What a PIN domain surface asks of a small helical binder

The surface to be covered here is a mixed one. Helices, strands and loops of the target, a PIN domain-containing protein, together form a face where greasy and aromatic side chains sit among acidic and basic ones. A binder must fill the greasy parts and answer the charges around them. The binder is a 65-residue miniprotein whose first loop and two helices lie against this face. All structures and binding outcomes described here are computed predictions, not laboratory measurements.

Target sequence: MYIANIVDTVMFRSLGKQPNTHLQSLKRAVKAAETELWVPATIYRELADYGEGSPVNPYLDHAIGEGWVRVATPLPGDRSDDFDAVDDPVAKARHLTDASLNQQSKYPETNNWRDVSLVALTVRLFERNARIRVITHTADEGLAKACARIPPEFGYHEIRSRYYNPPQTAKHDFPTADSLTWDGP
Starting binder sequence: MISYFKLNKKERKFLDKFQDEFNKAQKKLQKKTGLTKDEYADLFFKLYWKFNEAIDEFLEENRKK

Folding the sequences together gives this model.
């Protein structure tokens, strides 16, 4: 059974600057789990830093070129055109996720549409594939909760959400081969 | 959907060849100057989308039968 591992921008920023053992450890974990990471198109756009070094951009592009990271094609609303397709499950997932993130914030994020793409991509993968499992990976606790709660509202129960402590905390952690497999922690 | 790490020998050889071609084109794109962040991302998606379509078509055809 195919397992899609979807990651957010904060995870790549937390892997940080070069040379860096965390990015190398992530690559080894992906290869050991015999999988690849998925990045939504909107998250790739956020990380693209042409001509100026984002510590993630050169490594992300390199990982894509090596094939262990994949970029998903654009989702409805990825270009900030919030054209509401009421019957589109992906568009509905975006709205539900945005509402969930705004409820958890005293000062709602005006650019949630990038963060909501993790849940939207999850729903799209389930919509297009009969036999998959999805694991989402984020250092944002609110987004991790949304990834666990929202796909089941569409009947998609083969979902696991993994939360990682942010790198600015004393307990920060990173994906391992076990966290990229279904039976992992 | 088929994982790129769970391919037979013929599929692996095909993927490796296309990956090399994609890497060369991506490096050319990265060397362009004067692009905005959005212009770079749009060109990247055009390149990457064609790459994915070719792989998906090959894998579907190879797994027919």
């Amino acid at each position: 059974m195919y397992i899609a591992n979807i990651v957010d921008t904060v995870m790549f920023r937390s892997l940080g600057k070069q040379p860096n053992t965390h990015l190398q450890s992530l690559k080894r974990a992906v290869k050991a789990a015999e999988t690849e990471l998925w990045v939504p198109a909107t998250i790739y756009r956020e990380l693209a830093d042409y001509g100026e070094g984002s510590p993630v951009n050169p490594y992300l592009d390199h990982a894509i070129g090596e094939g262990w990271v994949r970029v998903a094609t654009p989702l409805p609303g990825d270009r900030s055109d919030d054209f509401d397709a009421v019957d589109d499950p992906v568009a509905k997932a975006r709205h539900l996720t945005d509402a969930s993130l705004n409820q958890q914030s005293k000062y709602p994020e005006t650019n949630n549409w990038r963060d909501v793409s993790l849940v939207a991509l999850t729903v799209r993968l389930f919509e297009r594939n009969a036999r998959i499992r999805v694991i989402t990976h984020t250092a944002d606790e609110g987004l991790a909760k949304a990834c666990a709660r929202i796909p089941p509202e569409f009947g998609y129960h083969e979902i696991r959400s993994r939360y990682y402590n942010p790198p600015q905390t004393a307990k920060h952690d990173f994906p391992t081969a076990d966290s990229l497999t279904w039976d992992g922690p | 959907m088929i994982s790129y790490f769970k391919l037979n020998k013929k599929e692996r050889k095909f993927l490796d060849k296309f990956q090399d071609e994609f890497n060369k084109a991506q490096k050319k794109l990265q060397k362009k100057t004067g692009l905005t962040k959005d212009e770079y991302a749009d060109l990247f998606f055009k390149l990457y989308w064609k790459f994915n379509e070719a792989i998906d078509e090959f894998l579907e055809e190879n797994r027919k039968k």

At one end of the site, the binder's opening loop meets the target's Tyr2, Trp38, Glu34 to Glu36 and Arg70. Helix 1 runs past the target's Asp61, Ile64 and Gly65. Helix 2 covers the target's Tyr44, Arg45 and Val71 and reaches toward Thr73. Each candidate below changes the template, meaning the best design so far.

What happens if the large aromatic residue at position 49, in helix 2, is trimmed with W49F? This candidate is expected to enhance affinity, and it becomes the template. Trp49 packs only on the target's Thr73, whereas Phe49 packs on Val71, Ala72, Thr73 and Pro74. The smaller ring probably fits this stretch better while staying fully hydrophobic. A few contacts around the target's Tyr50 and Glu46 disappear, apparently at an affordable price.

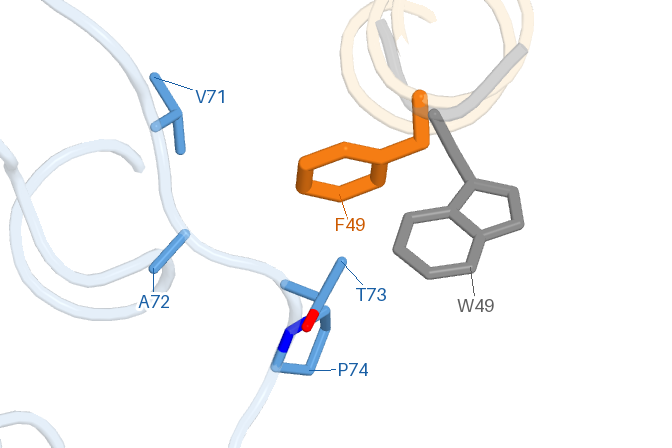
W49F in close-up, with the old side chain gray, the new one orange and the target's Val71, Ala72, Thr73 and Pro74 blue. Dashes in these pictures mark polar contacts in a single prediction; only those that persist from model to model count as bonds in the text.

Can two conservative swaps, F22Y in helix 1 and D42E in helix 2, improve matters? The F22Y/D42E candidate is expected to leave affinity about where it was, so the template stands. Tyr22 packs on the target's Ile64 and Gly65 just as Phe22 does, and Glu42 keeps the salt bridge that Asp42 makes with the target's Arg45. Ring and charge are both preserved, which likely explains the flat result.

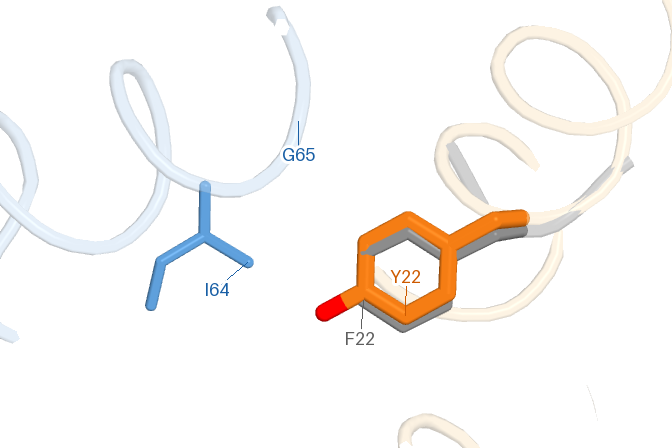
F22Y in close-up, with the target's Ile64 and Gly65.

What about exchanging aromatics at two places, Y4W in the opening loop and Y48F in helix 2? Y4W/Y48F is expected to reduce affinity greatly, and the template is kept. In the template, Tyr4 packs on the target's Arg70 and its backbone hydrogen-bonds to Glu36. Tyr48 packs on the target's Ile64 and Val71, and its side chain hydrogen-bonds to the backbone of Val71. The model finds no dependable bound arrangement for the candidate, so its contacts cannot be read. Phenylalanine has no hydroxyl to make Tyr48's hydrogen bond, which may contribute, but the two changes are not separated.

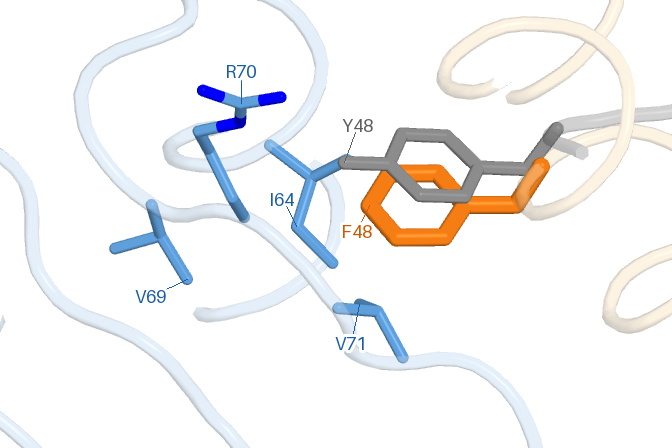
Y48F in close-up, the variant laid onto the earlier design's pose, with the target's Ile64, Val69, Arg70 and Val71.

Does the binder gain from Q19R in helix 1 combined with F45L and E53K in helix 2? Q19R/F45L/E53K is expected to enhance affinity, and all three changes enter the template. Gln19 only grazes the target around Gly65 and Glu66, while Arg19 packs on Glu66 and Gly67 and hydrogen-bonds to the backbone of Glu66. Leu45 packs on the target's Tyr44, Arg45 and Val71, where Phe45 packs on Ala41 and Tyr44. Residue 53 has no lasting contact either way. Arginine's positive charge plausibly suits the neighborhood of Glu66, though the trio cannot be divided into individual contributions.

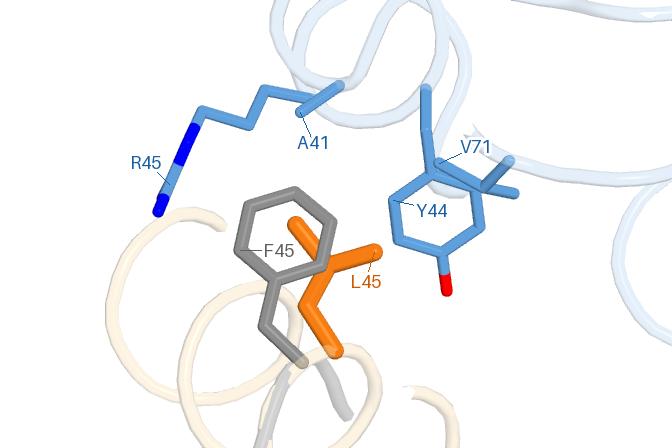
F45L in close-up, with the target's Ala41, Tyr44, Arg45 and Val71.

Can the binder manage with smaller hydrophobic residues, F5V in the loop, F22V in helix 1 and F44L in helix 2? F5V/F22V/F44L is expected to reduce affinity, so the template is unchanged. Phe5 packs on the target's Lys31, Glu34, Thr35 and Glu36, but Val5 keeps only Glu34. Val22 has just a light touch on Gly65, and Leu44 has only slight contact with Tyr44 and Asp61, without the Ile64 packing of Phe44. The likely reason is lost bulk, shared among three positions in unknown proportions.

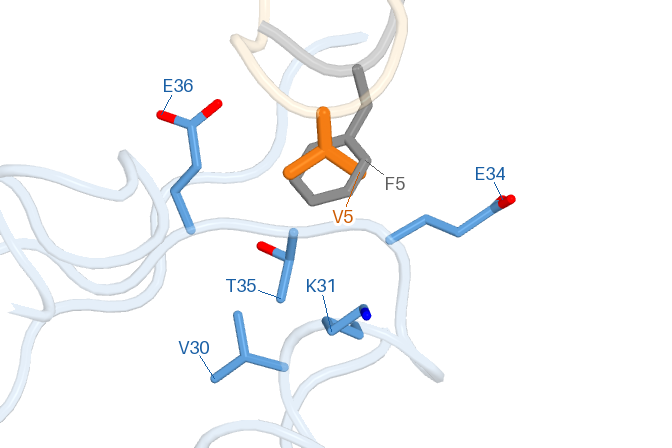
F5V in close-up, with the target's Val30, Lys31, Glu34, Thr35 and Glu36.

What if position 5 turns acidic, through F5E alone? F5E is expected to make little difference to affinity, and the template remains. Glu5 packs only on the target's Glu34, giving up Phe5's contacts with Lys31, Thr35 and Glu36. Nearby, Ser3 no longer packs on Tyr2, and Tyr4 loses both its backbone hydrogen bond to Glu36 and its packing on Arg70. An acid beside two target glutamates looks unpromising on charge grounds, so the contacts do not explain why the prediction holds level.

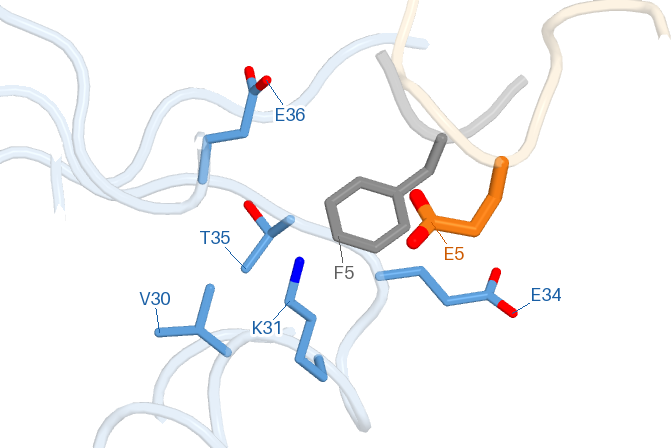
F5E in close-up, with the target's Val30, Lys31, Glu34, Thr35 and Glu36.

Would reshaping the turn between the helices with K32V and L35M, along with L45I in helix 2, help? K32V/L35M/L45I is expected to reduce affinity, and the template stays. Yet Val32 keeps the backbone hydrogen bond to the target's Tyr50, and Met35 still packs on that same tyrosine. Ile45 touches Ala41, Tyr44, Arg45 and Pro74, trading away Leu45's contact with Val71. Tyr4's backbone bond to Glu36 also goes. These contacts give no clear account of the loss, and the three changes remain entangled.

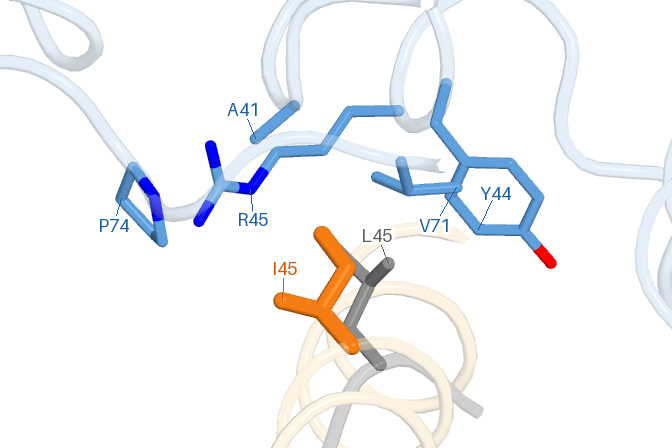
L45I in close-up, with the target's Ala41, Tyr44, Arg45, Val71 and Pro74.

How does the interface respond to polar and charged replacements, F5N in the loop with F44R and L45K in helix 2? F5N/F44R/L45K is expected to reduce affinity greatly, leaving the template in place. Phe44 packs on the target's Tyr44, Asp61 and Ile64, and Leu45 packs on Tyr44, Arg45 and Val71. No trustworthy bound arrangement emerges for the candidate. Lysine at 45 would bring positive charge to a site beside the target's Arg45, a plausible source of trouble, but the blame cannot be assigned to one change.

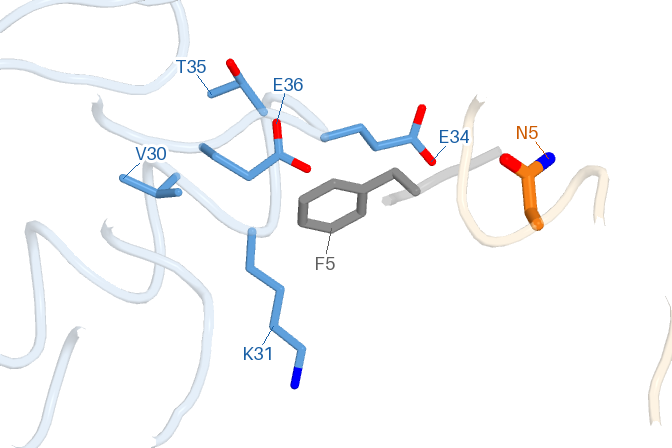
F5N in close-up, the variant laid onto the earlier design's pose, with the target's Val30, Lys31, Glu34, Thr35 and Glu36.

Is a gentler pair, F5H in the loop and L45A in helix 2, easier to accept? F5H/L45A is expected to reduce affinity greatly, and the template does not move. Again the model offers no reliable placement, so only the template's contacts can be described: Phe5 against Lys31 and residues 34 to 36 of the target, and Leu45 against Tyr44, Arg45 and Val71. Alanine has much less side chain with which to cover those three residues, which may matter here, but F5H comes along with it.

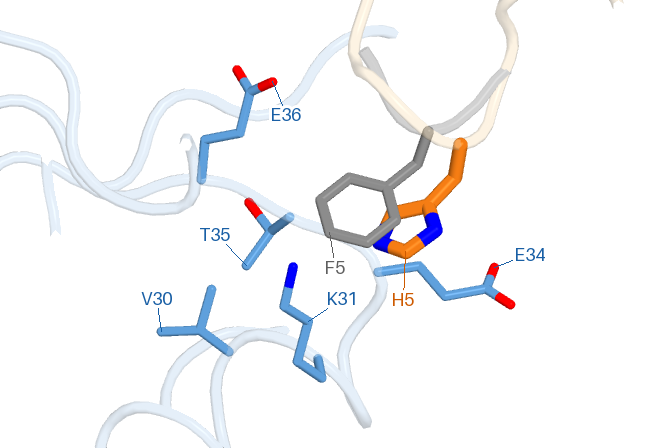
F5H in close-up, with the target's Val30, Lys31, Glu34, Thr35 and Glu36.

Does the lysine at position 32, in the turn, need its charge? The test is K32M on its own. It is expected to have almost no effect on affinity, so the template is retained. Like Lys32, Met32 makes its backbone hydrogen bond to the target's Tyr50. Because the contact comes from the backbone, the identity of the side chain probably matters little. The only listed loss is Arg19's packing on the target's Gly67.

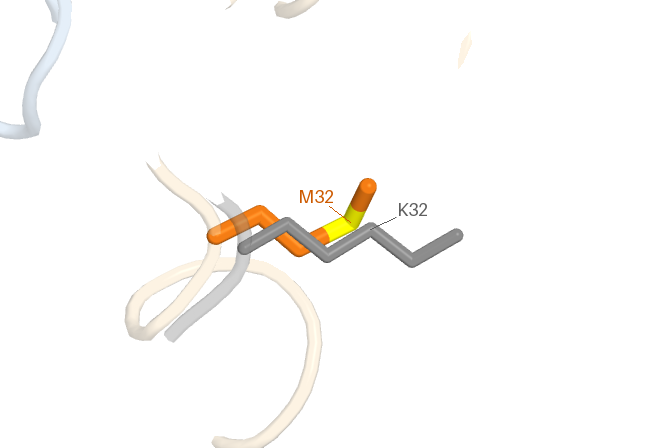
K32M in close-up, where no target residue is close enough to be drawn.

Can helix 2 take Y40K and D56Y together? Y40K/D56Y is expected to reduce affinity greatly, and neither change is carried forward. Tyr40 packs on the target's Tyr50 and hydrogen-bonds to Asp61, while Lys40 has no lasting contact with the target at all. Tyr56 does pack on and hydrogen-bond to the target's Arg70, but it replaces the salt bridge made by Asp56. The loss of an aromatic anchor and of a charge pair is a reasonable explanation, with the share of each unknown.

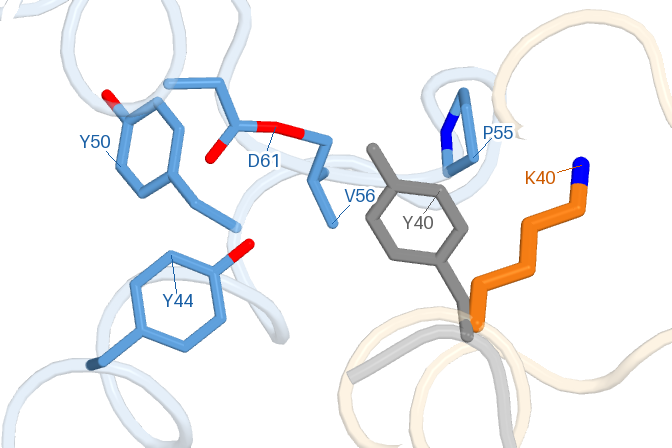
Y40K in close-up, with the target's Tyr44, Tyr50, Pro55, Val56 and Asp61.

Are near-equivalents good enough at three positions, with R19K and F22L in helix 1 and L35M in the turn? R19K/F22L/L35M is expected to reduce affinity, and the template holds. Lys19 retains the hydrogen bond to the backbone of the target's Glu66 but no longer packs on Gly67. Leu22 only skims Gly65, and Met35 has no lasting contact with Tyr50. Asn23 also loses its hydrogen bond to the backbone of Gly65. Leucine lacks the flat ring of Phe22, which may weaken coverage there, but the effect is not isolated.

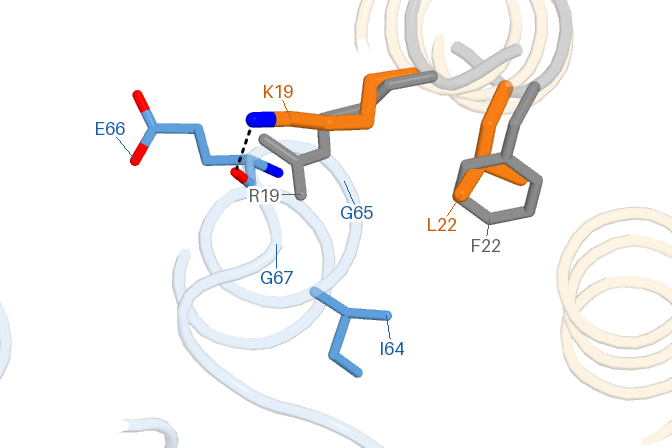
R19K and F22L in close-up, with the target's Ile64, Gly65, Glu66 and Gly67.

Is there space to fill at position 41 of helix 2, using A41Y with S3A in the loop? S3A/A41Y is expected to reduce affinity greatly, so the template carries on. Tyr41 actually touches more of the target, adding Ala41 to the Tyr44 and Arg45 contacts of the binder's own Ala41. Ala3 packs on Thr35 instead of Tyr2. Elsewhere, Tyr4 stops packing on Arg70, and Phe5 leaves Glu34 and Thr35 for Val30 and Trp68. The much bulkier Tyr41 may disturb its surroundings, though the pairing with S3A leaves this open.

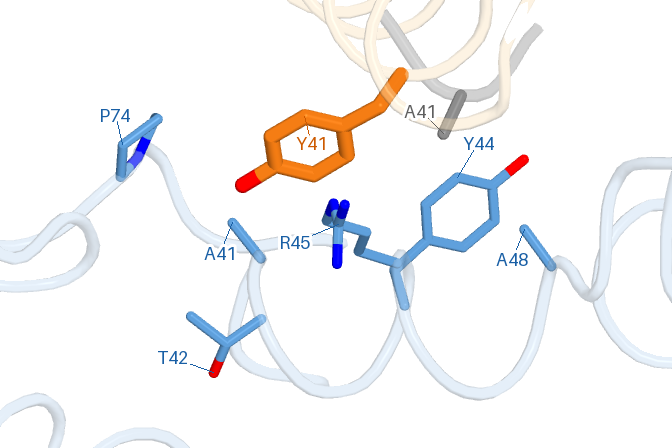
A41Y in close-up, with the target's Ala41, Thr42, Tyr44, Arg45, Ala48 and Pro74.

Can a flexible hydrophobic residue stand in for the ring at position 5, with F5M as the sole change? F5M is expected to keep affinity about the same, and the template continues as before. Met5 packs on the target's Glu34 and Thr35, without Phe5's contacts to Lys31 and Glu36. Ser3 meanwhile gains a hydrogen bond to Glu36. Methionine is still sizeable and hydrophobic, which may be enough in this spot.

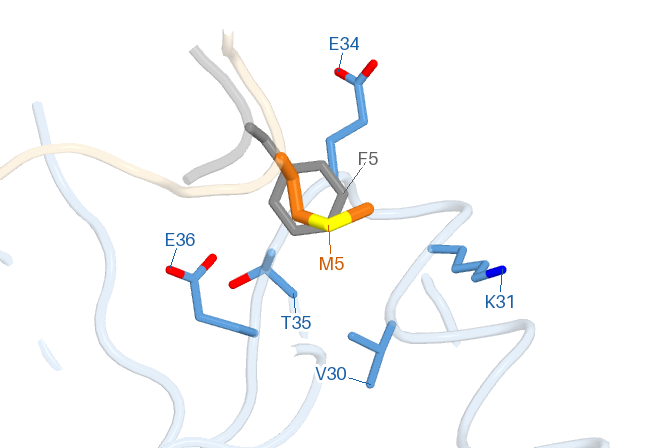
F5M in close-up, with the target's Val30, Lys31, Glu34, Thr35 and Glu36.

Could new hydrogen bonds pay for lost hydrophobic surface, with F5H in the loop and K37N and F44S in helix 2? F5H/K37N/F44S is expected to reduce affinity, and the template is not replaced. New bonds do form: His5 to the backbone of the target's Thr35, Asn37 to the backbone of Tyr50, and Ser44 to Tyr44. But Lys37's contacts with Glu46 and Ala48 vanish, as does Phe44's packing on Asp61 and Ile64. Small, polar Ser44 is probably a poor substitute for a ring near Ile64, though three changes share the result.

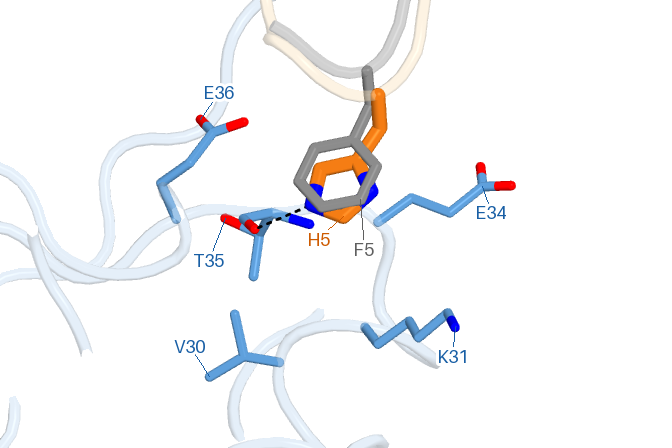
F5H in close-up, with the target's Val30, Lys31, Glu34, Thr35 and Glu36.

What do N23V and Q26Y, both in helix 1, do together? N23V/Q26Y is expected to enhance affinity, and both changes join the template. Asn23 packs on the target's Gly65 and hydrogen-bonds to its backbone; Val23 keeps the packing and gives up the bond. Gln26 hardly meets the target, whereas Tyr26 packs on Asp61 and hydrogen-bonds to its backbone. Gln30 also gains a hydrogen bond to Asp61. Tyrosine's combination of ring and hydroxyl plausibly helps at 26, but the pair is not tested separately.

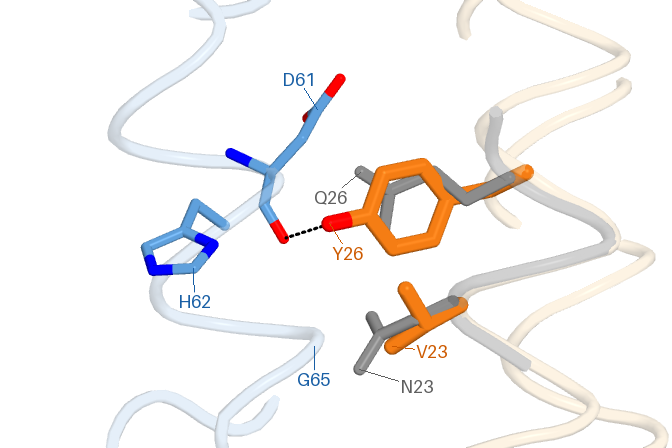
Q26Y and N23V in close-up, with the target's Asp61, His62 and Gly65.

Can the loop and both helices absorb Y4P, L15D and A41V at once? Y4P/L15D/A41V is expected to reduce affinity greatly, and the template persists. The whole binder shifts on the target. Pro4 packs on Tyr2, Trp38 and Arg70 but makes neither of Tyr4's hydrogen bonds, to Glu36 and Arg70. Asp15 acquires a salt bridge with Arg70, and Val41 still packs on Tyr44 and Arg45. Proline has no hydroxyl to replace tyrosine's, a likely part of the loss, but no single change can be held responsible.

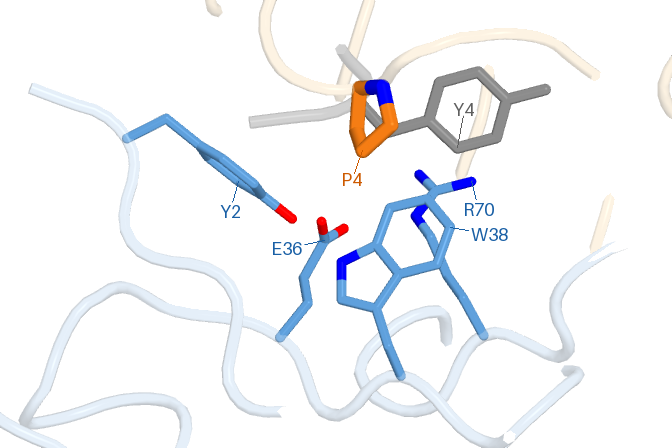
Y4P in close-up, the old binder laid onto the new pose, with the target's Tyr2, Glu36, Trp38 and Arg70.

Do M1K and S3D at the start of the chain, with F49M in helix 2, suit the target? M1K/S3D/F49M is expected to reduce affinity greatly, and the template is left as it is. Met1 packs on the target's Tyr2, Trp38 and Asn129, while Lys1 merely grazes Asn129. Asp3 has no lasting contact, where Ser3 packs on Tyr2. Met49 keeps Thr73 and Pro74 but loses Val71 and Ala72. Charged Lys1 is probably a weaker match than methionine for the target's aromatic pair, though the changes are again combined.

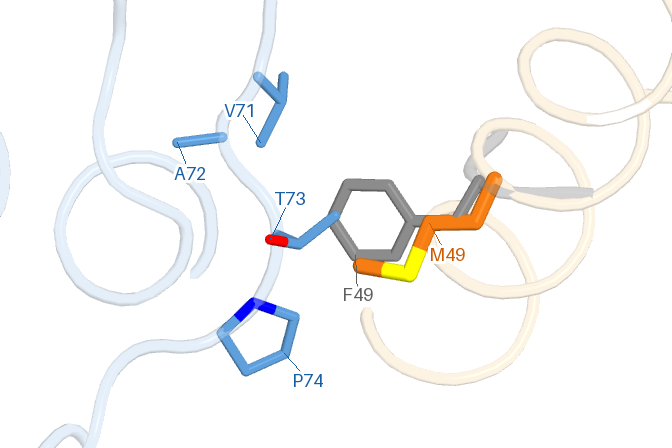
F49M in close-up, with the target's Val71, Ala72, Thr73 and Pro74.

The best design overall is therefore the template that came out of N23V/Q26Y. It carries W49F, Q19R, F45L, E53K, N23V and Q26Y, and is expected to enhance affinity greatly relative to the start.

Final binder sequence: MISYFKLNKKERKFLDKFRDEFVKAYKKLQKKTGLTKDEYADLFLKLYFKFNKAIDEFLEENRKK

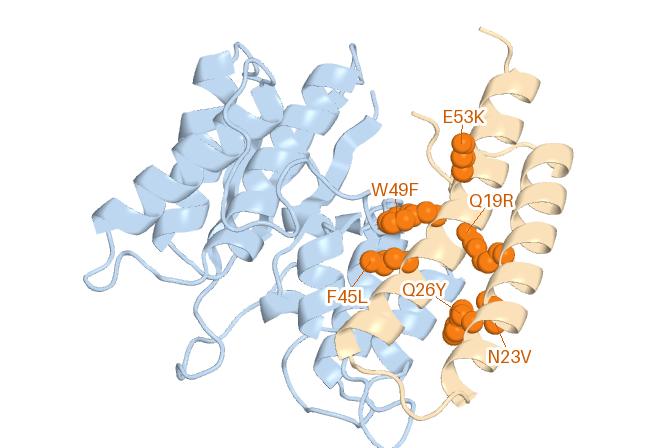
The whole final complex, with the target pale blue, the binder pale orange and the side chains that differ from the start as orange spheres.

What does this target want from a binder? In helix 2, the predictions favor hydrophobic residues that fit closely. Phe49 over the target's Val71 to Pro74 has the clearest support, since W49F is tested alone. Leu45 against Tyr44, Arg45 and Val71 belongs to the best design, while candidates with isoleucine, lysine or alanine there all fall back, always with other changes present. Phe44 likewise looks worth keeping, and Ala41 is best left small until a larger residue is tested by itself.

Around the target's Asp61, the predictions favor tyrosines that pair a ring with a hydrogen bond, at 26 and 40. Tyr48 appears to play a similar role at Val71. In helix 1, an aromatic at 22 looks suitable against Ile64 and Gly65, and Arg19 suits the area around Glu66. Asp42 or Glu42 can pair with Arg45, and Asp56 pairs with Arg70.

In the opening loop, Met1 and Tyr4 seem worth preserving, on evidence from combined changes only. Position 5 is more forgiving, as glutamate and methionine each hold level alone, and so does methionine at 32, where the backbone makes the contact. The predictions advise against shrinking several hydrophobic residues together, placing charge where the binder packs on greasy or aromatic surface, and counting a new hydrogen bond as full payment for lost packing.